# Fitting an antibody to a helix and loop of a tautomerase

An arginine stands near the end of a helix in this tautomerase, a positive charge on an otherwise acidic face. The binder, an antibody Fv, spans that helix and the following loop. The structures and binding effects described here may be plausible, but all are computed and none is measured.

Target: MPYVNIKITKEGATAEQKAELISGVTQLLRDVLNKNPATTVVVIDEVETDNWGIGGETVTVLRQQAALKQQDQ

Starting design: VH: EVQLQQSGAELVRPGASVKLSCKASGYTFKRNEMHWVKQTPVHGLEWIGAIFPLLGYTVYNQKFKGKATLTADISSTTAYMELRSLTSEDSAVYFCISDILGTGIDYWGQGTTLTVSS VL: DIVMTQSPSSLAVSAGEKVTLSCKSSQSLSDDDDEFIEVAWYQQKPGLSPTLLIYWASTRYSGVPDRFTGSGSGTDFTLTITSVQAEDLAVYYCKQDKSGWTFGGGTKLEIK

Folding the sequences together gives this model.
């Protein structure tokens, strides 16, 4: 039985958008790998931007830096 | 309640194309796959393929690749099947079937009779 | 492609009799999960669309009388009708949906 974990930053995804992700991933596993939808598990983890790092910096700070750079141009 | 309303009977000439429709209601159309099936006395029930409307992703029975094209319009909750280069072998009843993801349950339309004759 | 072979192709029985319809697949359909086996049974009455009787090999669809029983695993599946009634006159189809959809050839049931 497949297990799919989707980790995304917490950006205000709606309940309908999450339902679309779950349905879409489940259907793709059916169509591509013939996995049974009845036993396919999909978990969505929303992670705060302070808890998500890239290159040693949090997404919170990286976005502040990008916004400041946009403002200075 | 799930309902699938198929377009009316078609009488067409060999070599033409036809586009059959299936209007769905009573469930989330865009998140559930729509299947198409051909029924003839000689071959019984034959699966043509399916479309997943959310992604536009299609799967075809190899036998029907090049014959059938499946599309869906999410805004009207309508699925379509186009059959091209029609011959008398394409004369059949065609069903649309909604497959409710993860439940094992499906619902069948009433069928559309296609007659191909000169 | 998974082939579904149904037998018999037709039969006639008296009302009240028990019948068993067979459906055999060319590949096992229960390798991963015996609870959600991807086999369904359909009833098609004359002039009508097929209707779902059984899904997951043995689960009755809502409203289907309990005289209809689906069973089986692996490659061998059966539909049993206990105490056949006049209204059961139909063609019965099995279907696999593990890999694409494949239907059996059907069993025509007549009541003497």
């Amino acid at each position: 039985m497949p297990y799919v974990n989707i980790k995304i930053t917490k950006e205000g995804a709606t309940a309908e958008q999450k339902a679309e992700l779950i349905s879409g991933v489940t259907q793709l596993l059916r169509d591509v790998l013939n996995k049974n939808p009845a036993t396919t598990v999909v978990v969505i983890d929303e992670v705060e931007t302070d808890n998500w790092g890239i290159g040693g910096e949090t997404v919170t700070v990286l976005r502040q830096q990008a916004a400041l750079k946009q403002q200075d141009q | 309640e799930v309902q699938l309303q198929q377009s009316g009977a078609e009488l067409v000439r060999p070599g033409a194309s036809v586009k059959l429709s299936c209007k769905a209601s009573g469930y989330t159309f865009k998140r559930n796959e729509m299947h198409w099936v051909k029924q003839t006395p000689v071959h019984g029930l034959e699966w043509i393929g399916a479309i997943f409307p959310l992604l536009g992703y299609t799967v075809y029975n190899q036998k029907f690749k090049g014959k059938a094209t499946l599309t869906a319009d999410i805004s009207s909750t309508t699925a379509y099947m186009e059959l091209r280069s029609l011959t008398s072998e394409d004369s059949a009843v065609y069903f649309c079937i909604s497959d409710i993801l993860g439940t094992g349950i499906d619902y069948w339309g009433q069928g559309t009779t296609l007659t191909v004759s000169s | 492609d998974i082939v579904m072979t149904q037998s018999p192709s037709s039969l006639a029985v008296s009302a009240g009799e028990k019948v068993t319809l067979s459906c055999k697949s060319s590949q096992s359909l229960s390798d991963d999960d015996d609870e959600f086996i991807e086999v369904a049974w359909y009833q098609q009455k004359p002039g009508l669309s097929p209707t779902l009787l059984i899904y997951w090999a043995s689960t009755r669809y809502s409203g289907v009388p309990d005289r209809f029983t689906g069973s089986g695993s692996g490659t061998d599946f059966t539909l049993t009708i206990t105490s056949v009634q006049a209204e059961d006159l139909a063609v019965y189809y099995c279907k696999q949906d593990k890999s694409g959809w494949t239907f059996g050839g059907g069993t025509k049931l007549e009541i003497k």

Numbering runs sequentially along each chain. Binder residues are marked heavy or light, and the rest belong to the target. Each variant is made from, and compared with, the current lead, initially the starting design.

## The heavy chain along the helix

Should I worry that heavy E33R/light K98G might wreck binding?

No, it is predicted to enhance binding, and it becomes the current lead. In CDR-H1, heavy Glu33 sits near the like-charged Asp31. Arginine forms a salt bridge there and stays against Gln27, though the hydrogen bond to Gln27 goes. In CDR-L3, light residues 97 and 98 lose backbone hydrogen bonds to Arg30, while light Ser99 gains one to Asn34. Relieving the repulsion plausibly helps, but neither edit is tested alone.

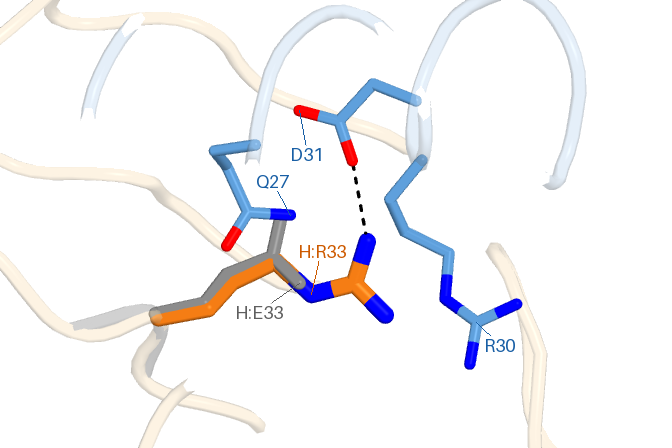
Heavy E33R near Gln27, Arg30 and Asp31, with the old side chain gray, the new one orange and target residues blue. Throughout, dashed lines are the polar contacts of just the one model drawn; the text goes by what most predictions agree on, which may be fewer bonds.

Is heavy Y57R a better binder, a worse one, or equivalent?

Better, by prediction, and it is carried forward. Heavy Tyr57 in CDR-H2 simply rests against Asp31, whereas arginine makes a salt bridge with it and reaches Leu28. A charged tip on a long aliphatic stem seems to suit this pair of neighbours.

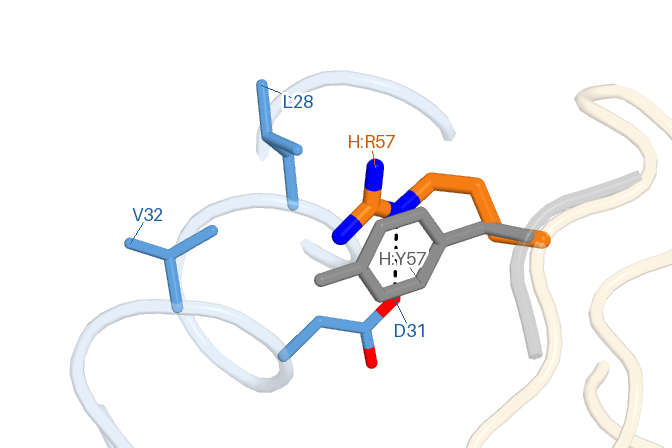
Heavy Y57R beside Leu28, Asp31 and Val32.

With heavy F52W/L55F, does the binder become less sticky?

Yes, it is expected to be less sticky. In CDR-H2, heavy Trp52 covers Ser23, Gly24 and Gln27 just as phenylalanine does, and heavy Phe55 only grazes Gly24, like the leucine it replaces. Heavy Arg57 slips off Leu28. The extra bulk finds no new partners and may disturb the loop.

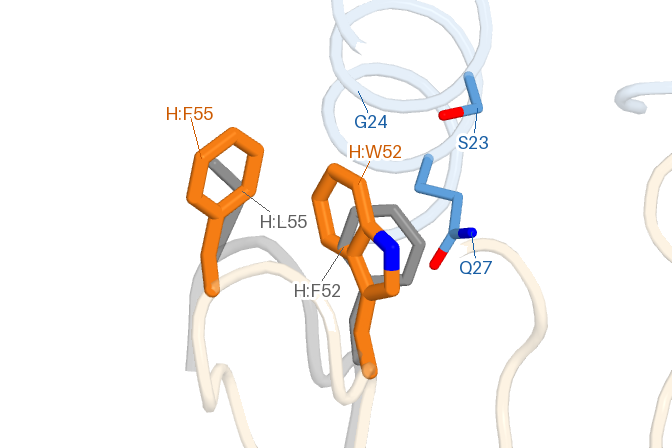
Heavy F52W/L55F over Ser23, Gly24 and Gln27.

## Across the helix and the target's loop

Would heavy L54Y with light F36L/S99G bind any differently from the current lead?

Yes, far more weakly in the model. Heavy Tyr54 in CDR-H2 adds a hydrogen bond to Glu20. In CDR-L1, however, light Leu36 keeps its backbone bond to Asn36 but loses the phenylalanine's contact with Ala38 and Thr39, and light Gly99 in CDR-L3 no longer leans on Arg30. Lost surface contact may outweigh the new bond.

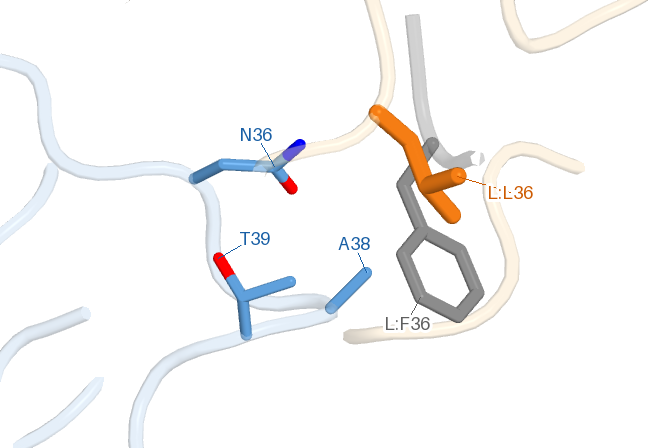
Light F36L beside Asn36, Ala38 and Thr39.

Is there reason to fear that heavy L101R/light D97E will harm binding?

Yes, binding is predicted to worsen. Heavy Leu101 in CDR-H3 nestles among Ser23, Thr26 and Pro37, while arginine retains only Ser23. Light Glu97 in CDR-L3 gains a salt bridge to Arg30, which aspartate merely brushes. That gain apparently cannot offset removing a nonpolar side chain from between helix and loop.

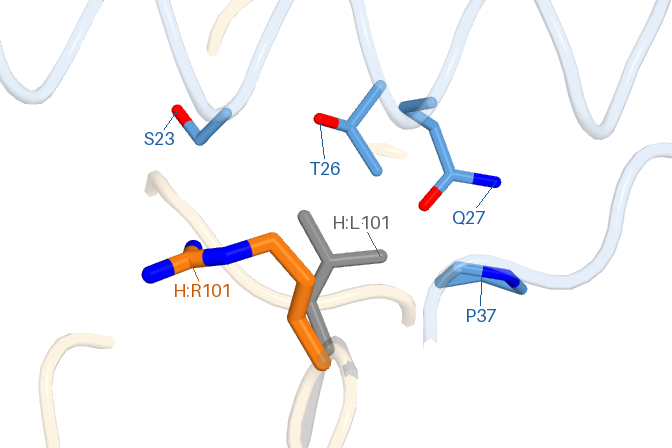
Heavy L101R among Ser23, Thr26, Gln27 and Pro37.

How does light S30T compare: better, worse or equivalent?

About equivalent in predicted binding, so the current lead stays. Neither serine nor threonine at this CDR-L1 position keeps a steady hold on the target, leaving the added methyl group little to do.

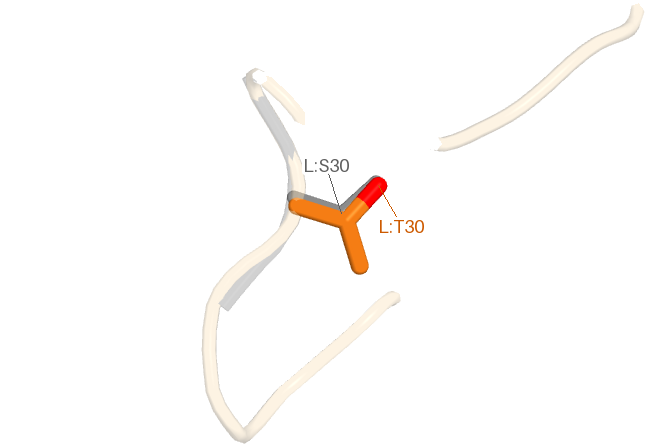
Light S30T, with no target residue close enough to draw.

Does heavy K30R/L54R make the binder less sticky?

Yes, the prediction is far less sticky. Heavy Arg30 in CDR-H1 repeats the lysine's salt bridges to Glu16 and Glu20, and heavy Arg54 in CDR-H2 adds its own to Glu20. Both give up close packing against that glutamate, and heavy Arg57 leaves Leu28. With heavy Arg31 also nearby, this patch may already have all the positive charge it can use.

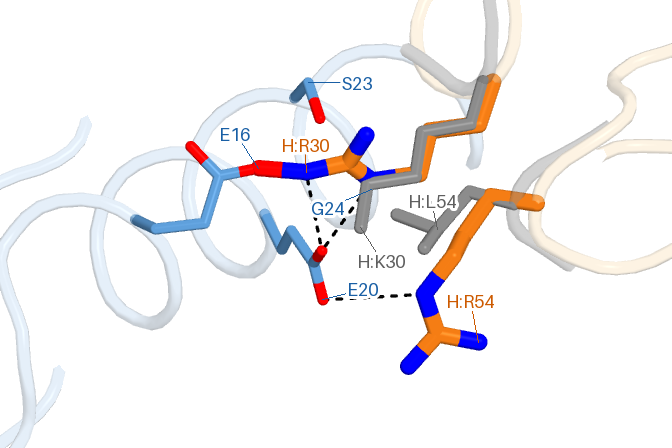
Heavy K30R/L54R near Glu16, Glu20, Ser23 and Gly24.

Would heavy G102K change how the binder holds the target?

Yes, the modelled hold is weaker. Heavy Gly102 in CDR-H3 skims Pro37 and Ala38, while lysine makes no lasting contact. So small a loss explains little; the loop may need glycine's compactness or flexibility.

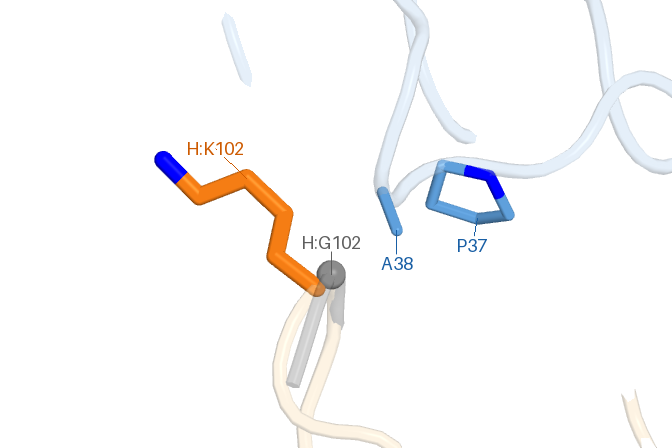
Heavy G102K near Pro37 and Ala38.

## Around the target's Arg30 and its neighbours

Might heavy L54F/R57Y with light E38R wreck binding?

Yes, predicted binding falls sharply. Light Glu38 in CDR-L1 pairs with Arg30, and arginine puts a like charge there instead. Heavy Tyr57 surrenders the salt bridge to Asp31, undoing an earlier gain, while heavy Phe54 lies against Glu20 as leucine does. Heavy Asp99 picks up Arg30, but apparently cannot compensate for the broken charge pairs.

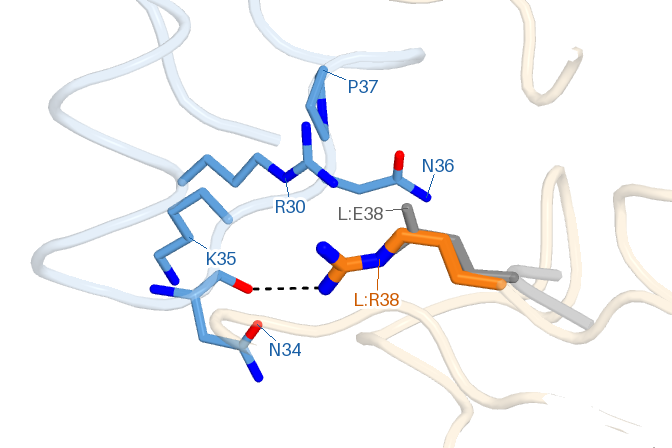
Light E38R beside Arg30, Asn34 and Asn36.

Where does heavy L54Y/light G98E stand: better, worse or equivalent?

It is computed to be a far worse binder. Heavy Tyr54 again hydrogen-bonds to Glu20, and light Glu98, like glycine, hardly reaches Arg30 or Asn34. Light Ser99 loses its backbone bond to Asn34, and heavy Arg57 its contact with Leu28. Every variant enlarging heavy Leu54 fares badly, suggesting limited room, though each carries other edits too.

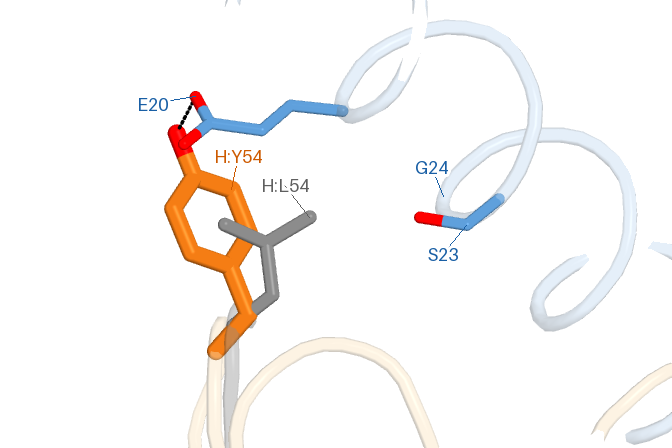
Heavy L54Y near Glu20, Ser23 and Gly24.

Is the light W56M variant less sticky toward the target?

Yes, far less sticky by prediction. Light Trp56 in CDR-L2 lies against Ala38, and methionine has no steady contact. With this edit isolated, the ring clearly matters to the model, probably as a broad, rigid surface for alanine's methyl group that a flexible chain cannot supply.

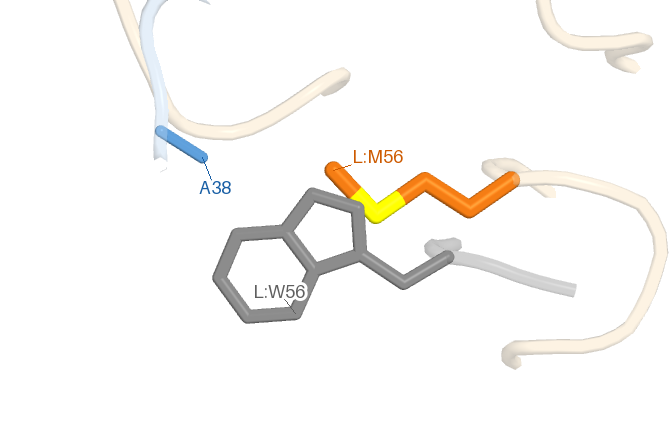
Light W56M beside Ala38.

Would light D97E/S99N/G100K bind differently from the current lead?

Yes, it is predicted to bind more strongly, and it becomes the current lead. All these edits lie in CDR-L3. Light Asn99 keeps serine's contact with Arg30 and backbone bond to Asn34, and extends to Asp31, hydrogen-bonding to its backbone. Light Glu97 makes a backbone bond to Arg30, rather than the salt bridge seen earlier. Light Lys100, like glycine, stays clear of the target. The amide's reach may help, but the credit belongs to the set.

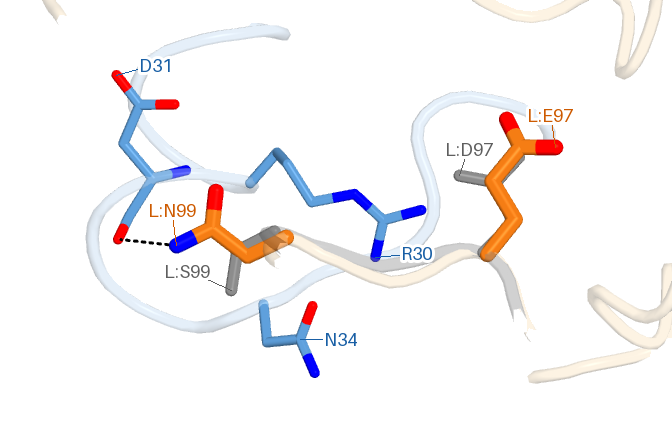
Light D97E/S99N near Arg30, Asp31 and Asn34.

## CDR-L1 and the neighbouring heavy loops

Should I worry about light S30T on this new background?

No, it seems to leave predicted binding alone, and it is not kept. This CDR-L1 position again has no steady partner on the target with either side chain.

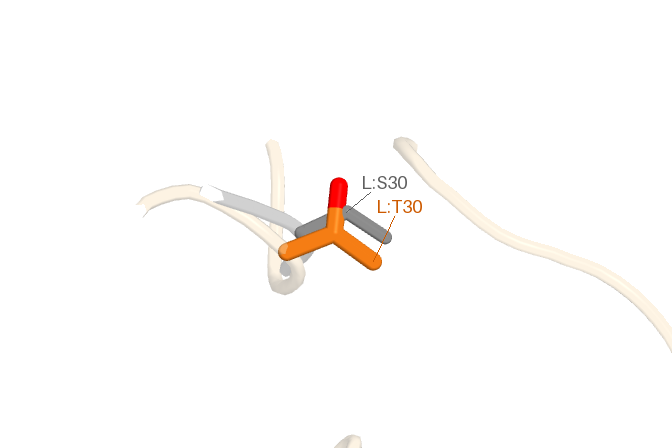
Light S30T, again with no target residue within drawing range.

Does heavy L55T/light E38N rate as better, worse or equivalent?

Far worse, according to the model. Heavy Leu55 in CDR-H2 now covers Gly24, and the shorter threonine loses it. Light Asn38 hydrogen-bonds to Asn36 but cannot keep the salt bridge to Arg30. That arginine pairs with heavy Asp99 instead and sits near the like-charged heavy Arg33. Both variants removing light Glu38 fall steeply, suggesting its charge matters, although neither isolates it.

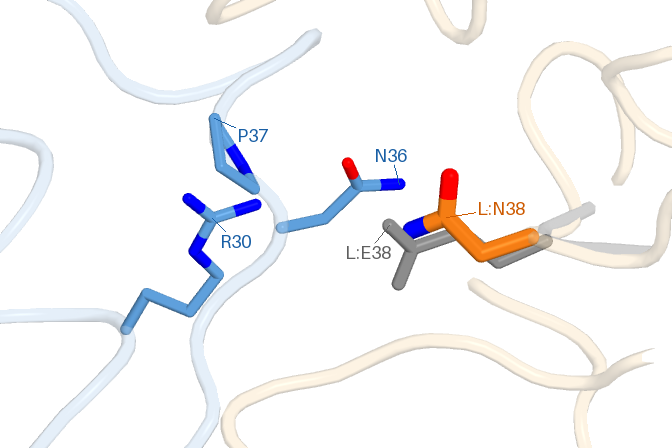
Light E38N beside Arg30, Asn36 and Pro37.

With heavy I100L, does the binder lose any stickiness?

No, it is expected to be about equally sticky, and the current lead stands. Neither isomer at this CDR-H3 position makes steady contact with the target, and a contact gained between heavy Phe52 and Ser23 brings no clear benefit.

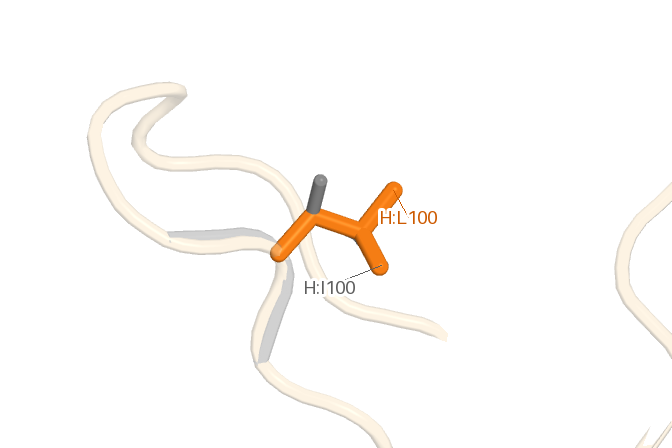
Heavy I100L, with no target residue near enough to show.

## The whole interface

The best design overall carries heavy E33R/Y57R and light D97E/K98G/S99N/G100K. It is predicted to bind far better than the start, with a confidently modelled interface.

Final design: VH: EVQLQQSGAELVRPGASVKLSCKASGYTFKRNRMHWVKQTPVHGLEWIGAIFPLLGRTVYNQKFKGKATLTADISSTTAYMELRSLTSEDSAVYFCISDILGTGIDYWGQGTTLTVSS VL: DIVMTQSPSSLAVSAGEKVTLSCKSSQSLSDDDDEFIEVAWYQQKPGLSPTLLIYWASTRYSGVPDRFTGSGSGTDFTLTITSVQAEDLAVYYCKQEGNKWTFGGGTKLEIK

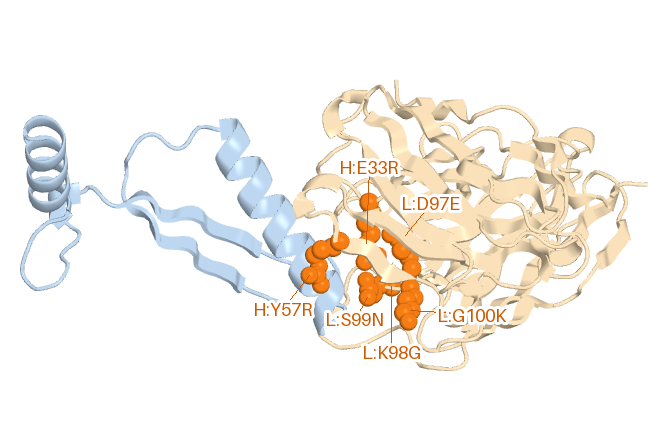
The final complex, with the target pale blue, the binder pale orange and side chains that differ from the start as orange spheres.

What does this target want from a binder?

The predictions favor matched charges along the helix: heavy Lys30 and Arg31 at the Glu16 and Glu20 patch, heavy Arg33 and Arg57 at Asp31, and acidic light Glu38 at Arg30. They favor nonpolar side chains of the original size at heavy Phe52, Leu54, Leu55 and Leu101, with glycine at heavy 102. Against the loop around Ala38 they favor aromatic rings, light Trp56 and probably light Phe36, while light Glu97 and Asn99 supply hydrogen bonds around the helix's end.

They argue against like charges beside Arg30 or Asp31, extra bulk at heavy 52, 54 and 55, and giving up close nonpolar contact for one more salt bridge or hydrogen bond.